The starting design is a nanobody (VHH) against a bacterial GNAT family N-acetyltransferase.

Target sequence: MDAQVTHQARPGGGLFCIEEGGKRVAEMTYRRLGESHILIDHTFVDPALRGRGVARQLLDAAVAWARASRTRVSASCSYVVTQFARDPSLRDVQA

Starting design: QVQLQESGGGLVQAGGSLRLSCAASGSIISKYITTWYRQAPGKQREWVATMLIGGSASYASSVEGRFTLSRDNAKNTVYLQMNSLKPEDTAVYYCNLFRHRGDYWGQGTQVTVSS

Predicted complex (target, then binder):
Amino acid sequence: MDAQVTHQARPGGGLFCIEEGGKRVAEMTYRRLGESHILIDHTFVDPALRGRGVARQLLDAAVAWARASRTRVSASCSYVVTQFARDPSLRDVQA
Amino acid sequence: QVQLQESGGGLVQAGGSLRLSCAASGSIISKYITTWYRQAPGKQREWVATMLIGGSASYASSVEGRFTLSRDNAKNTVYLQMNSLKPEDTAVYYCNLFRHRGDYWGQGTQVTVSS
């Protein structure tokens, strides 16, 4: 349970990822739609890691960062769209 | 099916102006969020400006006050008016249209600002 999520911010977007042995095994990417607004547009988890809550780990990191930076979040990838629909605790970051 | 053509780039002296165009075919541009990004050689792509579906616009702090988005629905085109250009605005500028799972990019147009 020690997979650590890394955030790589870029001027036009960024990503949250998990790497093992120098390989990226999970990532959630976003691009900027405004100074305080992002779109999460891609979620990938290595099939070998399915069922372990890894996608939620990525989302939780993204949401924590969005809250801390007063950023609103939109989603187009199916995982995050579903989580936003199902989990009222995420409403505060939704754009 | 949706295709974008950026145009209007070129070489201009610092302090000058250019107007970039993002013309769409295969769909109505006003159905999409339109975003301009730029990428200078050896640098990461950066966000420049966004026009939301309702027409409101926002800008990166580095360009606010100098760049203005507008849309011409009859020509199915979004424009980026770039005034008071600086050498650091030199980049390839890319237009993106986004709505739900529709995510379309143009090929980019080069802007070079000489001192």
């Amino acid at each position: 349970m020690d997979a650590q999520v890394t955030h790589q911010a870029r001027p036009g977007g960024g990503l949250f990822c998990i790497e093992e042995g120098g390989k990226r095994v999970a990532e959630m990417t976003y691009r900027r739609l405004g100074e305080s607004h992002i779109l999460i547009d891609h979620t990938f988890v290595d099939p070998a890691l399915r069922g372990r809550g890894v996608a939620r780990q990525l989302l939780d990191a993204a949401v924590a960062w969005a809250r801390a930076s007063r950023t609103r979040v939109s989603a187009s990838c199916s995982y995050v769209v579903t989580q936003f629909a199902r989990d009222p605790s995420l409403r505060d970051v939704q754009a | 099916q949706v295709q974008l053509q950026e145009s209007g780039g070129g070489l201009v002296q610092a302090g000058g102006s250019l107007r970039l165009s993002c013309a769409a075919s295969g769909s109505i541009i006003s159905k999409y969020i339109t975003t301009w990004y730029r990428q200078a050689p050896g640098k990461q792509r950066e966000w420049v400006a966004t026009m939301l579906i309702g027409g409101s616009a926002s800008y990166a702090s580095s360009v606010e006050g100098r760049f203005t988005l507008s849309r011409d629905n009859a020509k199915n085109t979004v424009y980026l008016q770039m005034n008071s250009l600086k050498p650091e605005d030199t980049a390839v500028y890319y237009c993106n249209l986004f709505r739900h799972r529709g995510d379309y990019w143009g090929q980019g147009t080069q802007v070079t600002v000489s001192s």

Numbering runs sequentially along each chain, not by an antibody scheme. Every structure and outcome here comes from computation, and none from experiment.

The binder leans heavily on its framework. Its Gln44, Arg45 and Glu46 lie against the target's Arg10–Gly12 loop, while its Trp47 covers target residues Arg32 to Glu35. In CDR2, Thr50 hydrogen-bonds to the backbone of target Leu33. Framework Tyr37 and CDR3's Asn96 and Asp103 converge on target Arg31.

Each trial swaps binder residues in the baseline, the best design so far.

## Trial 1: Ile53Thr + Phe98Ile

Ile53, in CDR2, makes no lasting contact, while Phe98, in CDR3, rests on target Leu39 and Ser76. Is this variant predicted to bind more or less avidly?

More avidly, and it becomes the baseline. Thr53 stays free and Ile98 keeps both contacts. Binder His100 gains target Val81, while binder Tyr37 loses its hydrogen bond to target Arg31. A smaller hydrophobe may fit better, though neither swap is isolated.

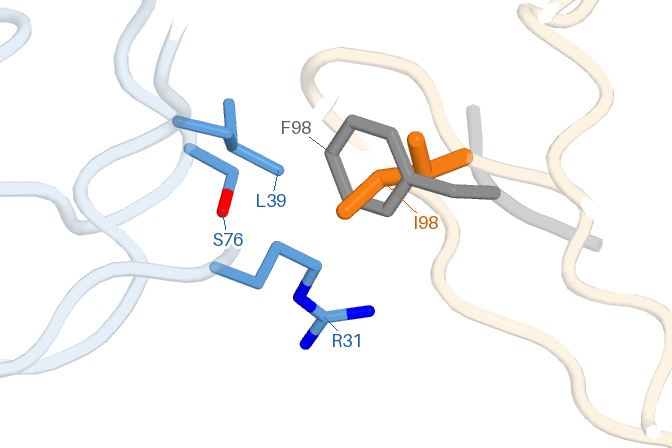
Phe98Ile near target Arg31, Leu39 and Ser76, with the old side chain gray, the new one orange and target residues blue. The close-ups each come from a single predicted structure, whose polar contacts are dashed; the text goes by what most predictions agree on, which may be fewer bonds.

## Trial 2: Tyr59Phe + Asn96Asp

Tyr59, in CDR2, grazes target Glu35, and Asn96 hydrogen-bonds to target Arg31. For predicted binding, is this an upgrade or a downgrade?

A downgrade. The binder sits differently, with Phe59 free and Asp96 salt-bridged to target Arg10. The added charge may favor a poorer arrangement.

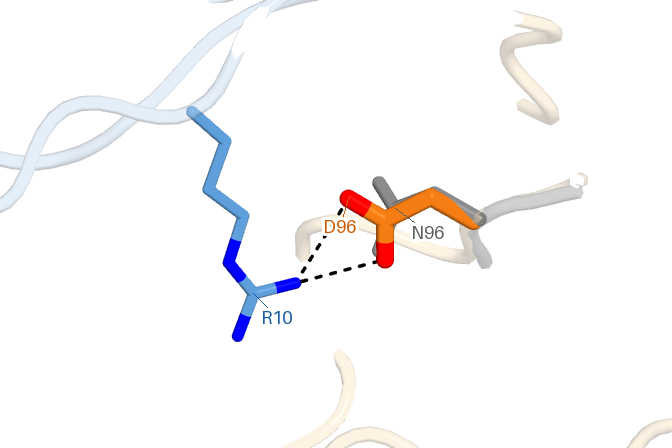
Asn96Asp and target Arg10, with the old binder overlaid on the new pose.

## Trial 3: Leu52Tyr

Leu52, in CDR2, only brushes target His37. Is the variant predicted to bind more strongly?

Yes, and it is carried forward. Tyr52 lies against target His37 and hydrogen-bonds to both it and the Leu33 backbone. A ring tipped with a hydroxyl seems to supply reach and polarity that leucine lacks.

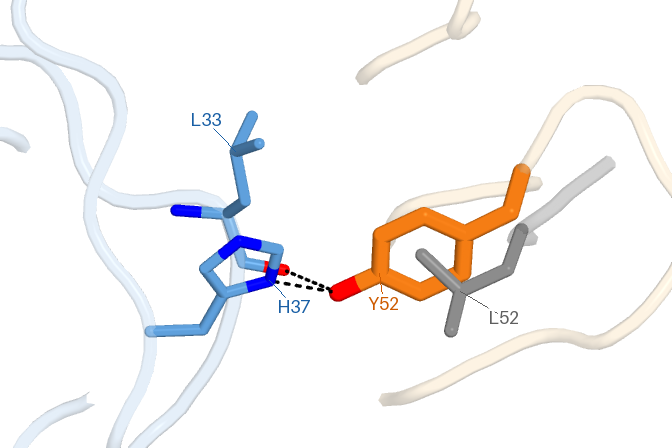
Leu52Tyr beside target Leu33 and His37.

## Trial 4: Tyr52Leu + His100Leu

Tyr52 engages target Leu33 and His37, while His100, in CDR3, skims target Ser76. Is the expected effect affinity-enhancing, affinity-reducing or neutral?

Affinity-reducing. Leu100 settles against target Ser76, but Leu52 holds nothing steadily. Undoing the previous gain is the likely cost.

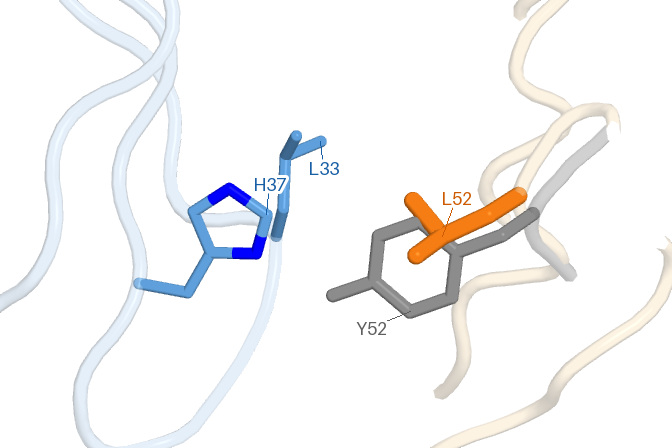
Tyr52Leu beside target Leu33 and His37.

## Trial 5: Tyr52Asn + Ile98Thr

Tyr52 bonds to target Leu33 and His37, and Ile98 presses on target Leu39. Should modelled binding be tighter or looser?

Looser. Asn52 finds no partner and Thr98 only grazes target Arg31, Leu33 and Leu39, although binder Trp105 now meets Arg31. Both small polar replacements probably sacrifice packing.

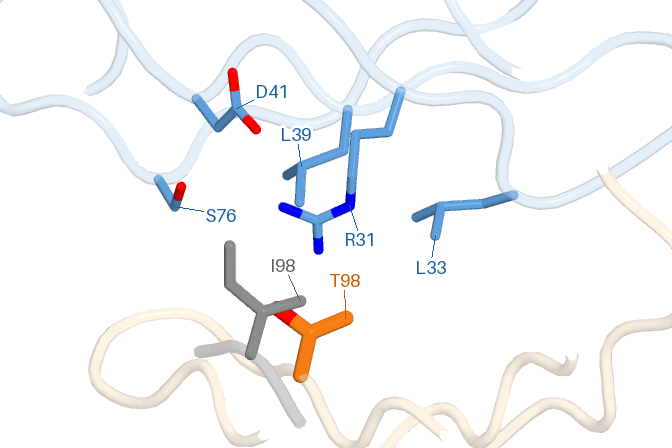
Ile98Thr among target Arg31, Leu33, Leu39, Asp41 and Ser76.

## Trial 6: His100Trp + Asp103Gln

His100 lightly touches target Ser76. Asp103 forms a salt bridge with target Arg31 but lies near the like-charged target Asp41. Is this a predicted upgrade or downgrade?

A large downgrade, with no reliable pose. Losing the salt bridge may outweigh any relief from repulsion, or tryptophan may be too bulky.

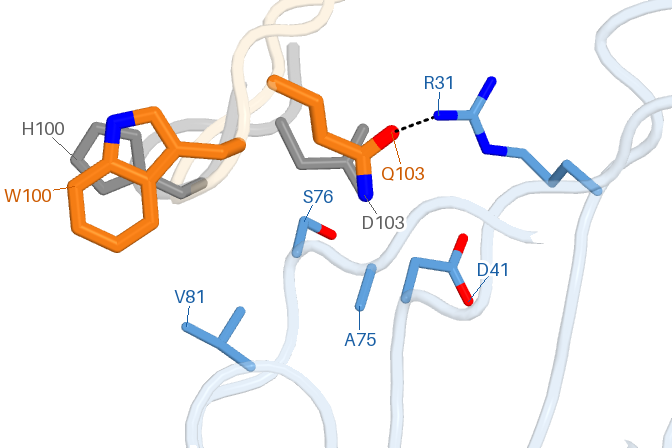
His100Trp + Asp103Gln with target Arg31, Asp41, Ala75, Ser76 and Val81.

## Trial 7: Tyr52Arg + Arg99Lys

Tyr52 both packs against and bonds to target His37, while Arg99, in CDR3, brushes target Ser76. Does the model predict stronger binding?

No, weaker. Arg52 keeps the hydrogen bonds to target Leu33 and His37 but not the packing. Lys99 is free, and binder Trp105 meets target Arg31. The ring itself probably matters, though Lys99 may share the blame.

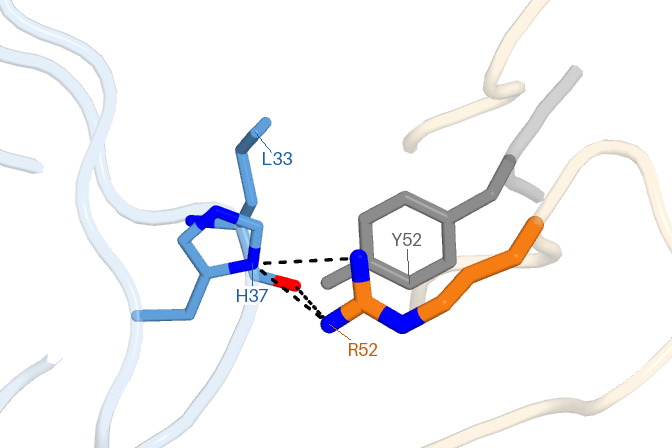
Tyr52Arg beside target Leu33 and His37.

## Trial 8: Arg99Asn + His100Leu

Both old residues make only glancing contact with target Ser76. Is computed affinity enhanced, reduced or unchanged?

Enhanced, making this the new baseline. Asn99 still skims target Ser76, and Leu100 lightly touches Ala75, Ser76 and the helix residue Val81. Leucine may suit this partly nonpolar patch, but such faint contacts explain little, and either swap could be responsible.

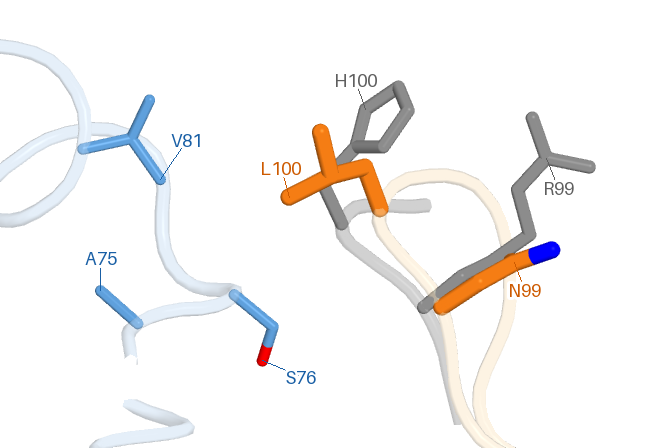
Arg99Asn + His100Leu near target Ala75, Ser76 and Val81.

## Trial 9: Ser58Asn + Asp103Asn

Ser58, in CDR2, hydrogen-bonds to the backbone of target Leu33, and Asp103 pairs with target Arg31. Is the variant expected to bind more or less avidly?

Far less avidly, and the model cannot place it with confidence. Asparagine removes the charge at 103 and lengthens the side chain at 58, and either could unsettle the interface.

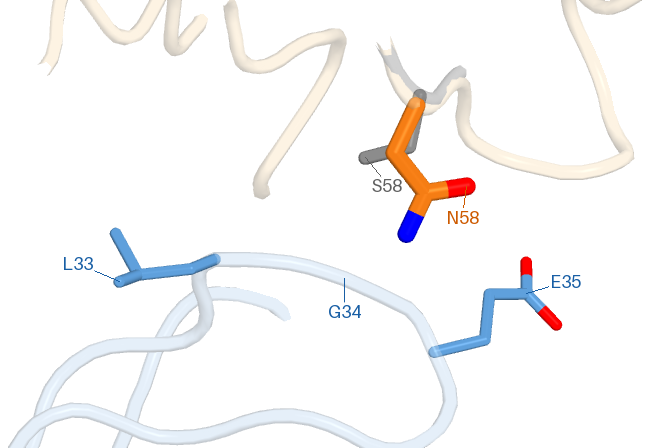
Ser58Asn near target Leu33, Gly34 and Glu35.

## Trial 10: Ile98Val

Ile98 rests on target Leu39 and Ser76. Is valine a predicted upgrade or downgrade?

Neither: it is a sideways move, so Ile98 stays. Val98 keeps target Leu39 and lets go of Ser76, suggesting that Leu39 is the more important partner.

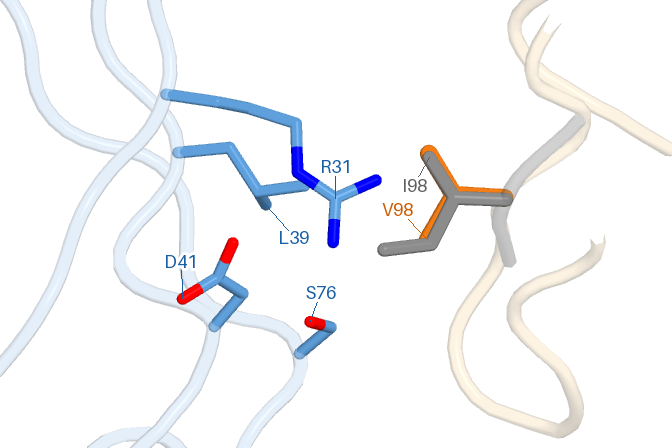
Ile98Val among target Arg31, Leu39, Asp41 and Ser76.

## Trial 11: Ser58Ile

Ser58 bonds to the target's Leu33 backbone. Is isoleucine predicted to strengthen binding?

No, it appears to weaken it. Ile58 merely brushes target Leu33 and Gly34, and a hydrogen bond gained between binder Ser61 and target Glu35 does not compensate. The lost hydroxyl is the likely reason.

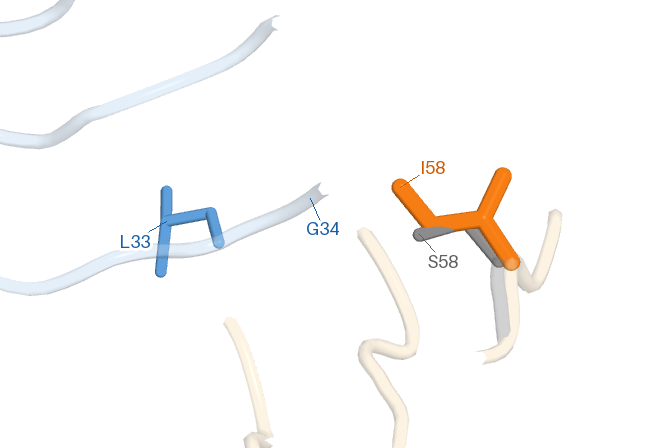
Ser58Ile beside target Leu33 and Gly34.

## Trial 12: Thr50Pro + Tyr52Trp

Thr50 packs against target Leu33 and bonds to its backbone, while Tyr52 holds target His37. Would these swaps enhance, reduce or preserve predicted affinity?

They reduce it sharply, and no dependable pose emerges. Proline lacks the hydroxyl and may distort the binder's strand, so tryptophan cannot be judged separately.

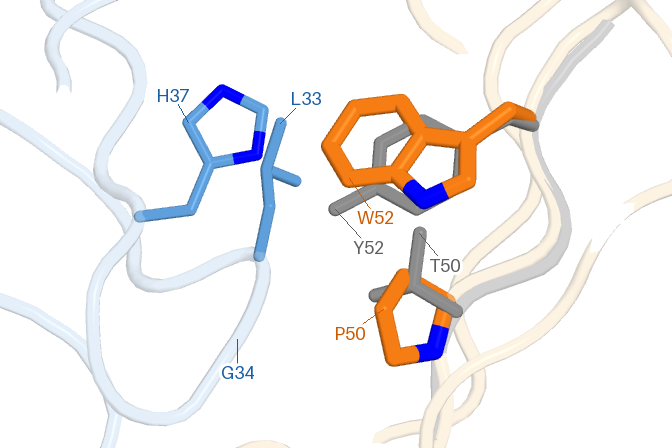
Thr50Pro + Tyr52Trp overlaid on the earlier pose, with target Leu33, Gly34 and His37.

## Trial 13: Ile98Asp

Ile98 covers target Leu39 and Ser76. Is modelled binding more or less avid with aspartate?

Much less avid. The binder shifts and Asp98 pairs with target Arg10. Binder Asp103 loses its salt bridge to target Arg31, and Thr50 its packing on target Leu33. A charge seems ill suited to lying against Leu39.

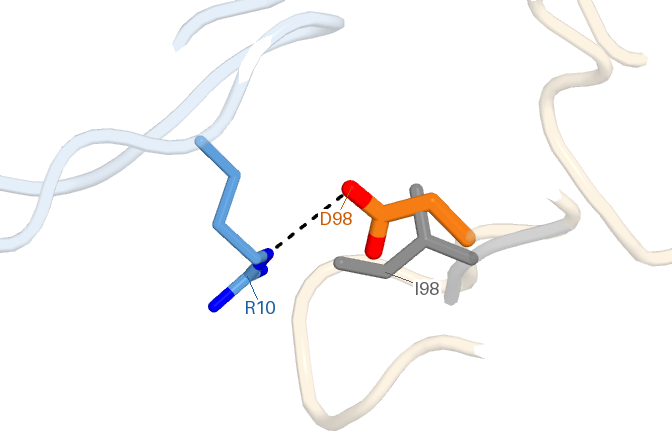
Ile98Asp and target Arg10, with the old binder overlaid on the new pose.

## Trial 14: Thr50Leu

Thr50 offers target Leu33 both packing and a backbone hydrogen bond. Is leucine an upgrade or a downgrade in the prediction?

A steep downgrade, leaving the binder's placement uncertain. This lone swap suggests that the position needs threonine's hydroxyl, its compactness, or both.

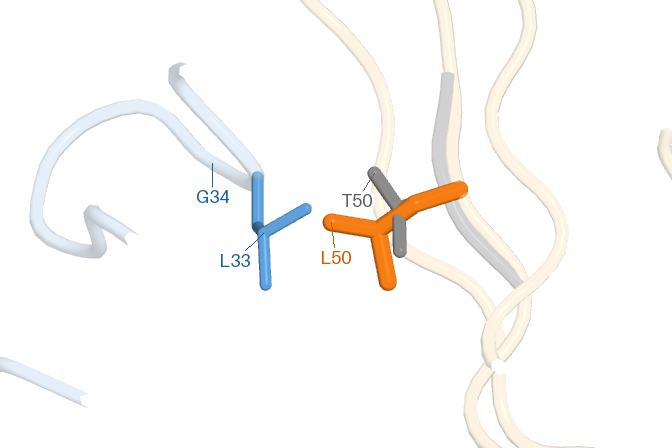
Thr50Leu overlaid on the earlier pose, with target Leu33 and Gly34.

## Trial 15: Ile98Tyr + Asp103Glu

Ile98 contacts target Leu39 and Ser76, and Asp103 pairs with target Arg31. Is stronger binding predicted?

No, far weaker. Glu103 keeps the salt bridge, Tyr98 reaches target Leu33, Leu39 and Ser74, and binder Tyr37 and Trp105 gain contacts with Arg31. However, binder Trp47 and Ser58 lose hydrogen bonds to target Leu33, as does Ser61 to target Glu35. The larger side chains may lever that edge away.

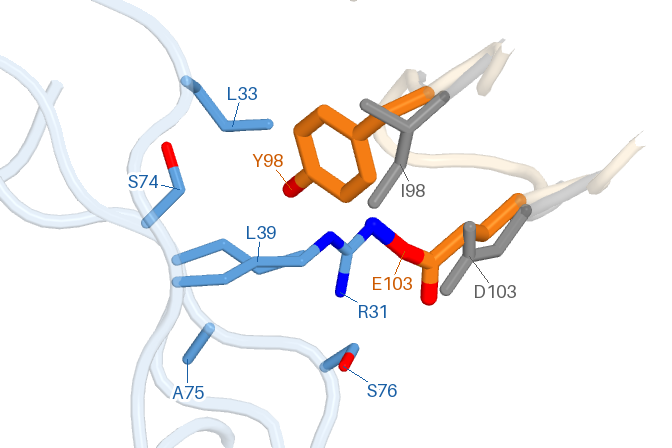
Ile98Tyr + Asp103Glu with target Arg31, Leu33, Leu39, Ser74, Ala75 and Ser76, the old binder overlaid on the new pose.

## Trial 16: Ile98Tyr + Asp103Asn

Ile98 again starts on target Leu39 and Ser76, and Asp103 on target Arg31. Is the computed effect affinity-enhancing, affinity-reducing or neutral?

Strongly affinity-reducing, with no trustworthy pose. Added bulk at 98 and lost charge at 103 are both plausible causes.

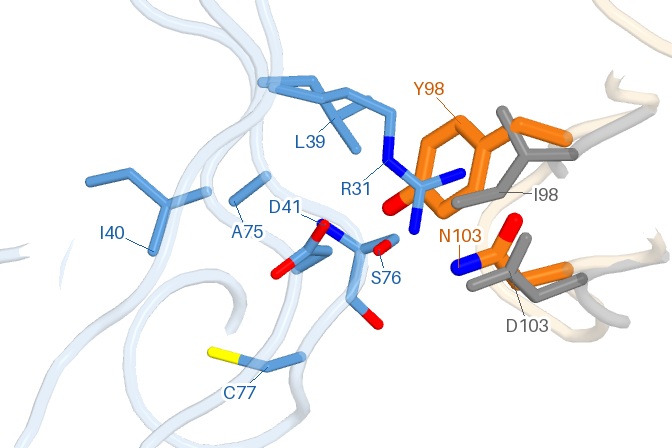
Ile98Tyr + Asp103Asn overlaid on the earlier pose, with target Arg31, Leu39, Ile40, Asp41, Ala75, Ser76 and Cys77.

## What the target wants

The best design comes from trial 8 and carries Leu52Tyr + Ile53Thr + Phe98Ile + Arg99Asn + His100Leu. It is predicted to bind far better than the start, with a confidently modelled interface.

Final design: QVQLQESGGGLVQAGGSLRLSCAASGSIISKYITTWYRQAPGKQREWVATMYTGGSASYASSVEGRFTLSRDNAKNTVYLQMNSLKPEDTAVYYCNLINLRGDYWGQGTQVTVSS

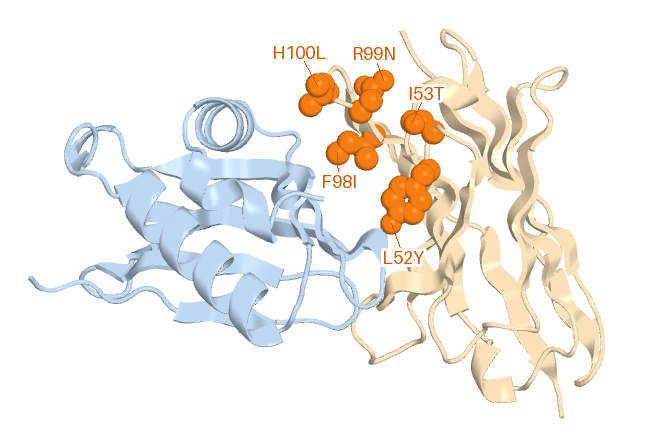
The final complex, with the target pale blue, the binder pale orange and the changed side chains as orange spheres.

The predictions favor a binder that grips the target's Arg31–Glu35 stretch and His37, supported by framework residues 44–47 along the Arg10–Gly12 loop. Small hydroxyl side chains, Thr50 and Ser58, suit the backbone of target Leu33, and Tyr52 gives target His37 both a ring and a hydrogen bond.

In CDR3, they favor a compact hydrophobe, isoleucine or valine, at 98 against target Leu39, with Asn96 and Asp103 facing target Arg31. Every variant replacing Asp103 fares far worse, though each carries a second swap. Asn99 and Leu100 help as a pair at the rim.

The predictions argue against larger hydrophobes at 50 or 58, giving up the ring at 52, and probably tyrosine at 98. They also disfavor new acidic residues at 96 or 98, which pair with target Arg10 in a displaced pose.